# A nanobody against a lactose/cellobiose IIB subunit

Our target is the lactose/cellobiose-specific IIB subunit of the Lactobacillus iners phosphotransferase system: MNKKVTIACTTGLSASILVTKIKQLITDDAITIESTTASQIADIIKQQKTDLLLLAPQLAYLRDQVNELILQKSNNKILVRYISIDLYSQLNANQTLEQIKKIL

Our binder is a nanobody, which starts as: QVQLVESGGGLVRPGGSLRLSCAASGSISGINSMGWYRQAPGKQRELVARILFLGTTKYADSVKGRFTISRDNAKNAVYLQMNSLKPEDTAVYYCNARLGPGGVYDYWGQGTQVTVSS

Co-folded model of the target and the binder:
Amino acid sequence: MNKKVTIACTTGLSASILVTKIKQLITDDAITIESTTASQIADIIKQQKTDLLLLAPQLAYLRDQVNELILQKSNNKILVRYISIDLYSQLNANQTLEQIKKIL
Amino acid sequence: QVQLVESGGGLVRPGGSLRLSCAASGSISGINSMGWYRQAPGKQRELVARILFLGTTKYADSVKGRFTISRDNAKNAVYLQMNSLKPEDTAVYYCNARLGPGGVYDYWGQGTQVTVSS
């Protein structure tokens, strides 16, 4: 039951910090987590490279474009969610991981 | 503030090709889309091609099949490959970037001249 989670922000820096913190909390092999940049989102969606794509709140301006890409493939199974401003501004790894578990 | 630097214009014979480049720098966070407009003397500026940050494109009818817009998001650059050029394509070509939700803020380059003539 290994699920892949990808966290994206504009440049990838804050997402990589959050991912590093979350990796320290993962105690089993149910979740693999990685970070990426906004520039890679289109390829990740088109190639279905992850099970859950979490987008930093600064990427909400891309919401319509993200939705359009998902609809281009009728069988696209990627889950896309946005991390709340409160959790992301604090890089709250514990609560972000708990939200990931609720989604998956 | 966003700065846009165009290059690649010039003089070319009918049927020829040119590739325009535009690089964005400065406060480039939140680029929603980039595109090319053109303006011939005595005419209104018109859209040529636009590409959204995530890749969807739009073209003016007069250039479909001849021009291709592409981008490199890591470099914040956009390119316009112009093939089968006609005298009617003669114009100053302007790079445009739109930022923010709904593309509310516009930024423009200085323009590059494209001349299609025998």

Numbering runs sequentially along each chain, with no antibody scheme. All structures and outcomes here are computed, and none has been confirmed by experiment.

The site is mostly helical. Binder F53 and L54, in CDR2, cover a largely nonpolar target patch: A38, S39, I41, A42, L62, V66 and L69. Target Q65 takes backbone hydrogen bonds from both, and from binder N32 in CDR1. Nearby, on a target loop, Y61 meets binder I31 and P101.

At each step a script makes substitutions in the binder, and we compare the result with the incumbent, the best design so far.

## The edges of the site

We begin with G30→Y and T56→K. With these in place, the binder is predicted to bind better. Glycine 30 only grazes target Y61, whereas tyrosine lays a ring against target Q58 and Y61. Threonine 56 hardly reaches target E68 and Q72, but the longer, positive lysine forms a salt bridge with E68. Either could supply the gain, and both enter the incumbent.

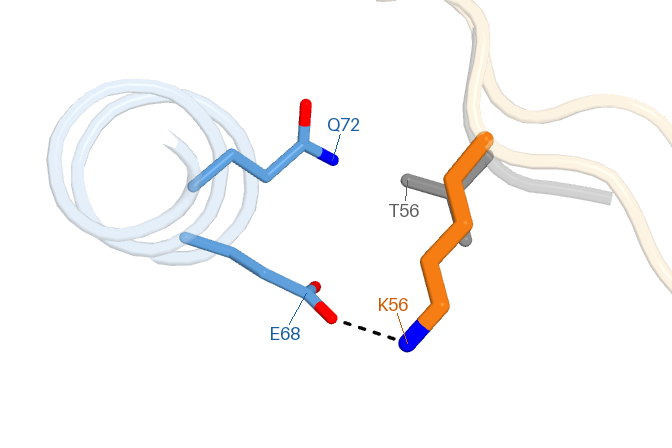
T56→K beside target E68 and Q72, with the old side chain gray, the new one orange and target residues blue. Only one of the repeated predictions is pictured each time, with dashes for its possible hydrogen bonds; the discussion ignores those that don't recur across predictions.

Next come L52→F and F53→Y, and the model reports essentially unaltered binding. Binder position 52 still rests on target Q65. Tyrosine 53 keeps phenylalanine's contacts with target A38, L62 and Q65, and its hydroxyl finds no partner. The incumbent stays.

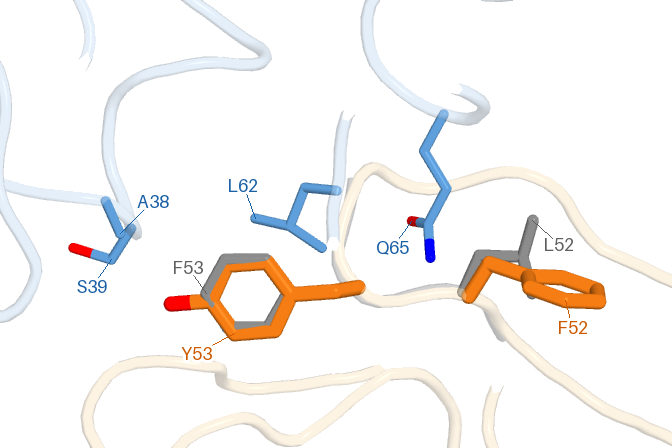
F53→Y and L52→F with target A38, S39, L62 and Q65.

Built into the incumbent, N32→Y, F53→Y and K56→I are predicted to tighten binding. Tyrosine 32 gives up asparagine's side-chain hydrogen bond to target Q65 but keeps the backbone one, lies against target Y61, D64 and Q65, and hydrogen-bonds to D64. Isoleucine 56 trades the salt bridge for packing on target E68 and L69, and binder K58 takes over the pairing with E68. Position 53 keeps its contacts, while binder L54 loses target A42. The changes at 32 and 56 seem the likelier contributors, and we carry all three forward.

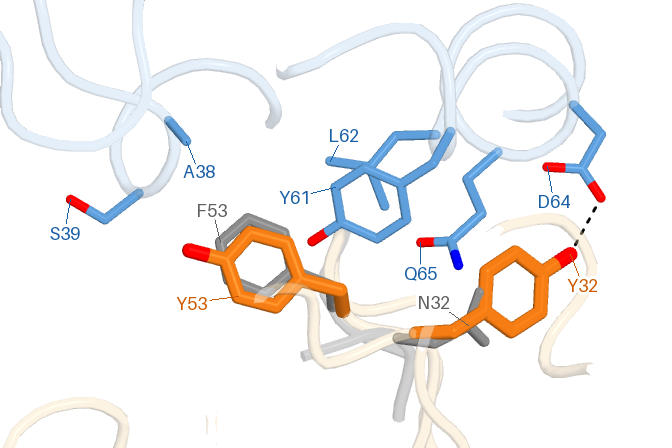
F53→Y and N32→Y with target A38, S39, Y61, L62, D64 and Q65.

Now take Y32→T, L52→N and G100→W. Owing to these, the predicted complex weakens sharply, and no reliable pose emerges. Threonine is probably too short to span target Y61 and D64, asparagine makes the contact with target Q65 polar, and tryptophan adds bulk to CDR3. We cannot separate their effects, and the incumbent stands.

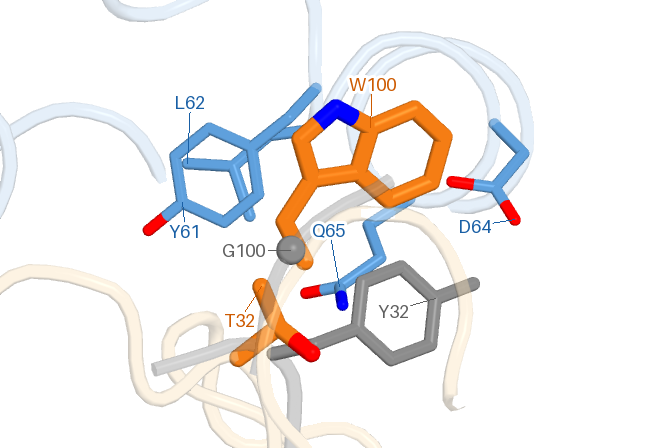
Y32→T and G100→W, overlaid on the earlier pose, near target Y61, L62, D64 and Q65.

## CDR2 and the nonpolar patch

With L52→R, Y53→I and I56→K in place, the binder is expected to bind far worse. Arginine 52 and lysine 56 both form salt bridges with target E68, but binder K58 loses its own, and position 56 leaves target L69. Isoleucine 53 retains target L62 while losing A38 and the backbone bond to Q65. Extra charge pairing apparently cannot make up for these losses, so we keep the incumbent.

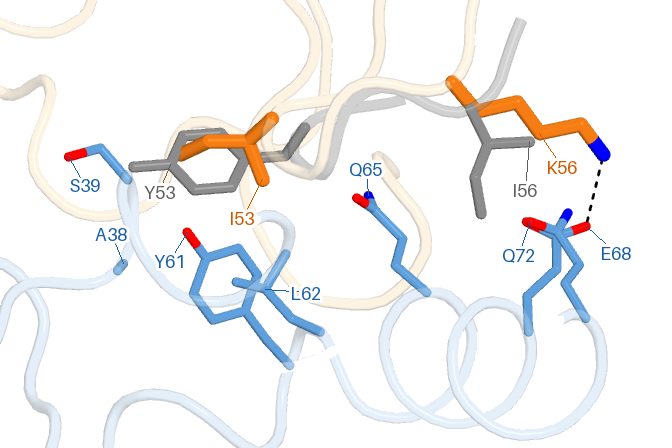
Y53→I and I56→K with target A38, L62, Q65, E68 and neighbours.

For Y53→P and G102→K, the model gives severely impaired binding and cannot place the binder with confidence. Proline removes the ring that covers target A38 and L62, constrains the loop and lacks a backbone NH. That makes it a plausible cause, though lysine also brings bulk and charge where glycine only brushed target Y61. Neither is kept.

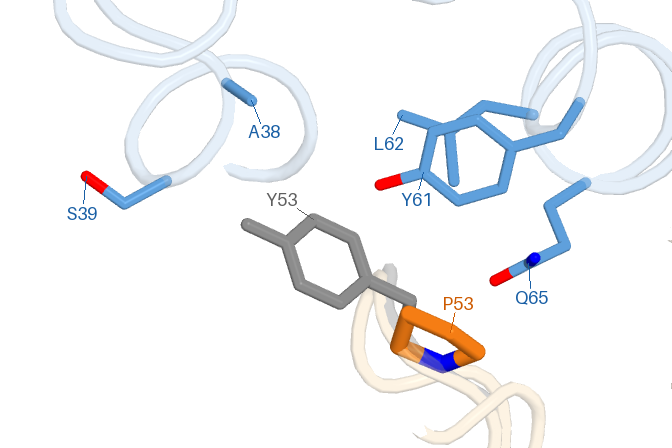
Y53→P beside target A38, S39, Y61, L62 and Q65.

Introducing Y30→I, Y53→T and L54→K greatly loosens predicted binding, again leaving the pose uncertain. Two contacting rings disappear, and a charge replaces the leucine that sits among target I41, V66 and L69. Burying lysine there would probably be costly. The incumbent holds.

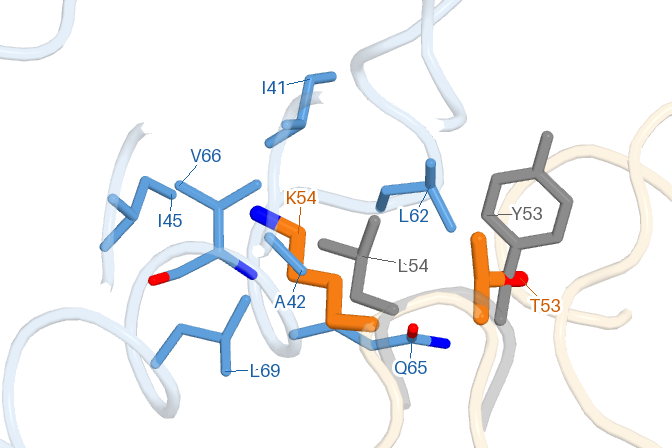
L54→K and Y53→T, overlaid on the earlier pose, near target I41, L62, Q65, V66 and L69.

## CDR1, CDR3 and the target's Y61 loop

Owing to I28→L and P101→I, the modelled complex strengthens. Binder position 28 has no persistent target contact before or after, and isoleucine 101 gives up proline's packing on target Y61. The contacts do not explain this gain. Both substitutions join the incumbent.

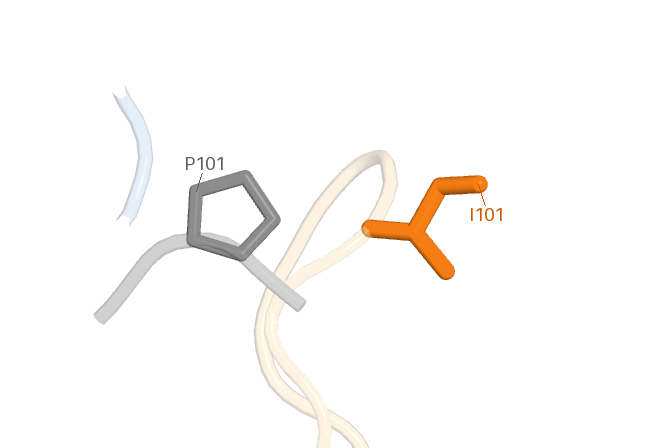
P101→I, with the old binder overlaid on the new pose and no target residue close enough to draw.

With Y32→N and I56→T, which restore two starting residues, the binder is predicted to bind far worse. Asparagine 32 keeps only the backbone bond to target Q65. Threonine 56 gives up packing on target Q65, E68 and L69, and binder K58 loses its salt bridge, although binder I101 now reaches target Y61. This supports the joint value of Y32 and I56, and both stay.

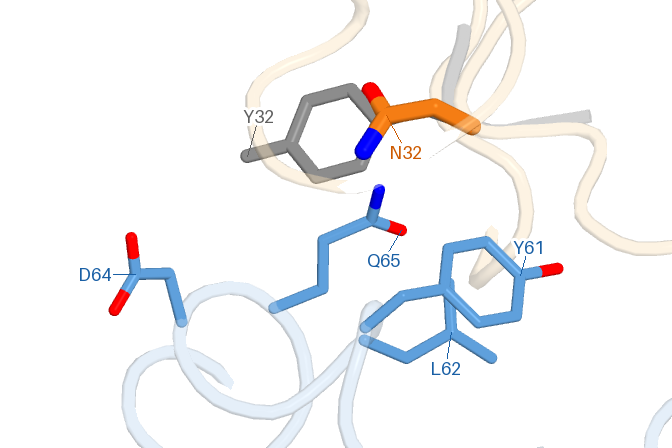
Y32→N beside target Y61, L62, D64 and Q65.

The model's verdict on Y32→W and L52→I is badly impaired binding, with no dependable pose. Tryptophan is aromatic, but it is larger and lacks the hydroxyl suited to target D64. Isoleucine branches closer to the backbone than leucine and may sit poorly against target Q65. Either could be responsible, and neither is adopted.

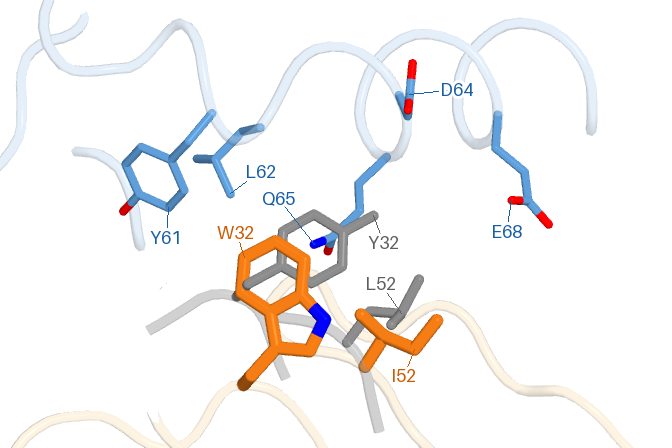
Y32→W and L52→I with target Y61, L62, D64, Q65 and E68.

## Around target Q65

Engineered into the incumbent, Y32→L, Y53→F and L54→D are expected to loosen binding drastically, and the pose is unresolved. Earlier designs dock with F53, so suspicion falls on the other two. Leucine 32 cannot hydrogen-bond to target D64, and aspartate 54 would face a nonpolar surface. We set this variant aside.

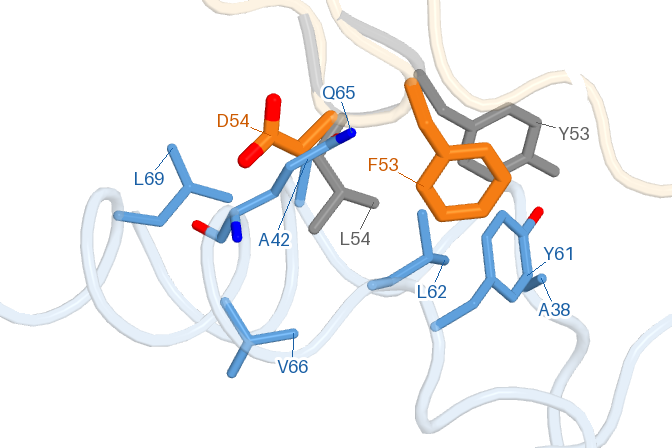
L54→D and Y53→F, overlaid on the earlier pose, near target A38, L62, Q65, V66 and L69.

Owing to Y53→T and L54→F, the predicted complex weakens greatly. Phenylalanine 54 keeps all of leucine's partners and adds target L62, while threonine 53 loses target A38. Both backbone bonds to target Q65 survive. Perhaps the ring at 53 matters more than the added contact, or phenylalanine crowds the patch. The incumbent remains.

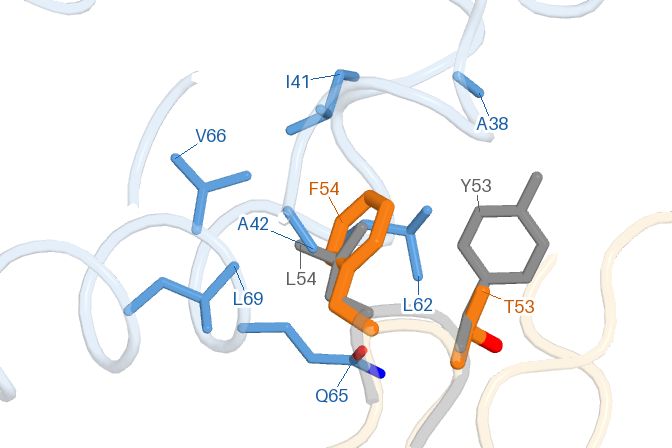
L54→F and Y53→T with target A38, I41, A42, L62, Q65, V66 and L69.

With Y32→F and G100→P in place, the binder is expected to bind worse. Phenylalanine keeps target Y61 and the backbone bond to Q65, but loses the hydrogen bond to D64 and the packing on D64 and Q65. Proline 100 now rests on target Y61, while binder I31 loses its backbone bond to that residue. The tyrosine hydroxyl looks useful, though proline may share the blame. Neither change is retained.

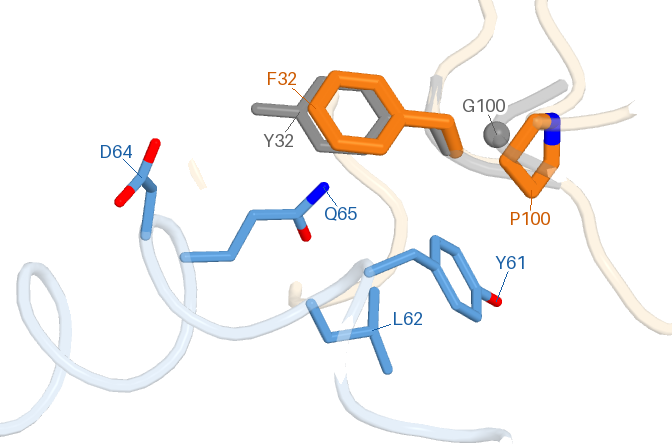
Y32→F and G100→P with target Y61, L62, D64 and Q65.

## Target E68 and the helical face

For K58→R and G100→N, the model returns about the same binding. Binder R58 pairs with target E68 just as lysine does, suggesting that either positive side chain serves. Asparagine 100 packs on target Y61 without evident benefit. The incumbent is unchanged.

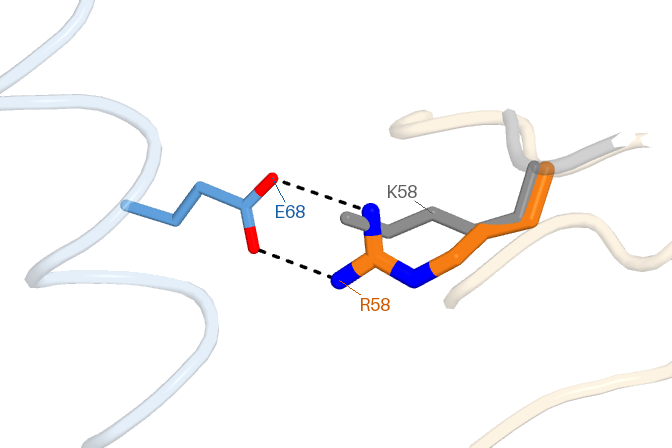
K58→R beside target E68.

Together, L52→M, Y53→G and L54→Y loosen predicted binding severely, and no convincing pose is found. Glycine offers no side chain to target A38 and L62, and tyrosine brings bulk and a hydroxyl to leucine's nonpolar seat. Methionine's part is unclear. All three are dropped.

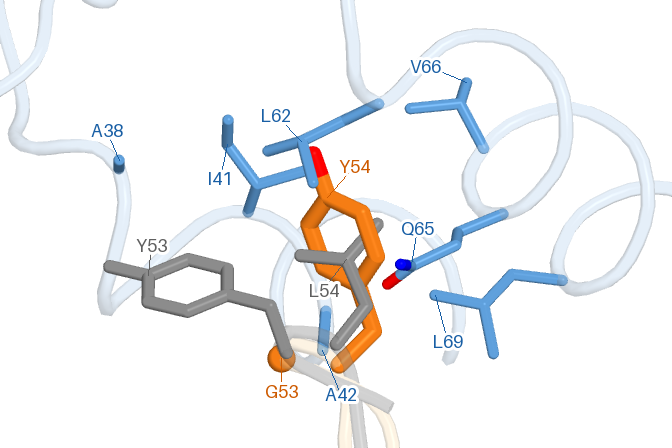
L54→Y and Y53→G, overlaid on the earlier pose, near target A38, I41, L62, Q65, V66 and L69.

Owing to L54→D and K58→E, the modelled complex weakens dramatically, with no trustworthy placement. Aspartate would bring charge to target I41, V66 and L69, and glutamate would turn the attraction to target E68 into repulsion. Both are plausible causes, and we keep the incumbent.

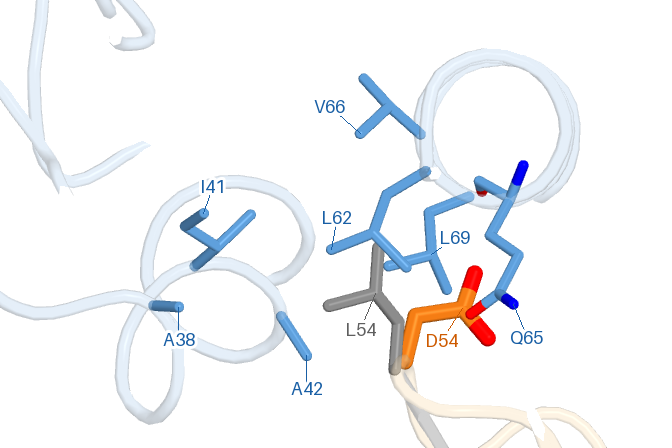
L54→D, overlaid on the earlier pose, near target I41, Q65, V66, L69 and neighbours.

With Y53→F, I56→H and G100→R, the binder is predicted to bind worse. Phenylalanine 53 keeps its partners and adds target S39, while arginine 100 only skims target Y61 and D64. Histidine 56 makes no lasting contact, and binder K58 loses its salt bridge. As that bridge also vanishes with lysine or threonine at 56, isoleucine may help position it. The incumbent stays.

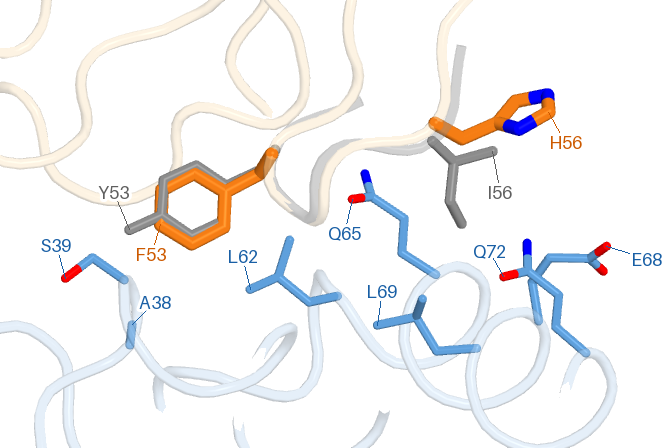
Y53→F and I56→H with target A38, S39, L62, Q65, E68, L69 and Q72.

For Y30→H, L52→Y and Y53→M, the model gives greatly impaired binding. Histidine 30 keeps target Y61 but loses Q58. Positions 52 and 53 retain their partners, yet the interface shifts. Binder Y32 moves from target Y61 to L62, binder I56 leaves target Q65 and E68, and binder L54 gains target A38 and a backbone bond with A42. This seems a poorer fit, though we cannot assign it to one substitution, and it is not kept.

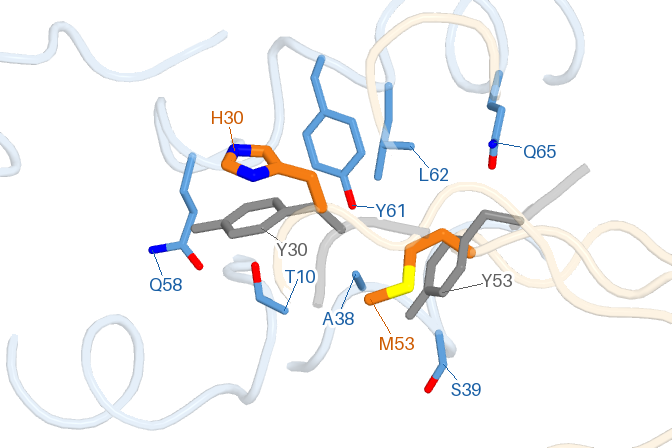
Y53→M and Y30→H with target A38, Q58, Y61, L62, Q65 and neighbours.

## The whole interface

The best design overall carries I28→L, G30→Y, N32→Y, F53→Y, T56→I and P101→I. It is predicted to bind far better than the start, with a confidently modelled interface.

Its sequence is: QVQLVESGGGLVRPGGSLRLSCAASGSLSYIYSMGWYRQAPGKQRELVARILYLGITKYADSVKGRFTISRDNAKNAVYLQMNSLKPEDTAVYYCNARLGIGGVYDYWGQGTQVTVSS

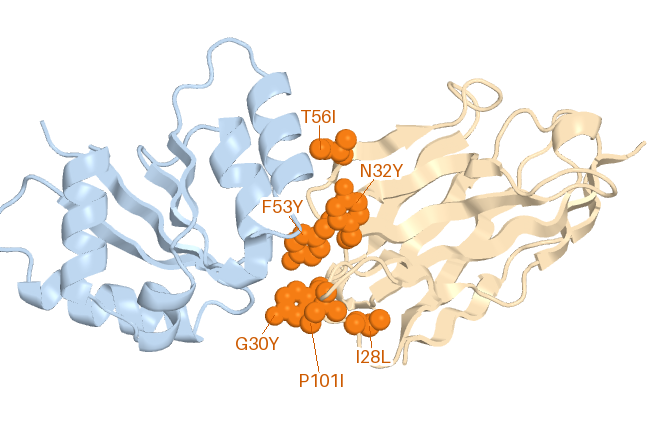
The final complex, with the target pale blue, the binder pale orange and side chains that differ from the start as orange spheres.

So what does this target want? Every step changes several residues, so the individual preferences are inferences. In CDR1, the predictions favor tyrosines at 30 and 32, one against target Q58 and Y61, the other packing along Y61 and Q65 and hydrogen-bonding to D64. They preserve backbone bonds from binder 31 to target Y61, and from binder 32, 53 and 54 to target Q65.

In CDR2, they favor leucine at 52, with phenylalanine apparently tolerated, and tyrosine or phenylalanine at 53 over target A38 and L62. Leucine at 54 suits target I41, V66 and L69. Isoleucine at 56 covers target Q65, E68 and L69, beside a lysine or arginine at 58 that pairs with target E68. Binder L28 and I101 come with a predicted gain that the contacts leave unexplained.

The predictions argue against replacing tyrosine 32, losing the ring at 53, putting charge or an aromatic ring at 54, and placing an acid at binder 58, opposite target E68.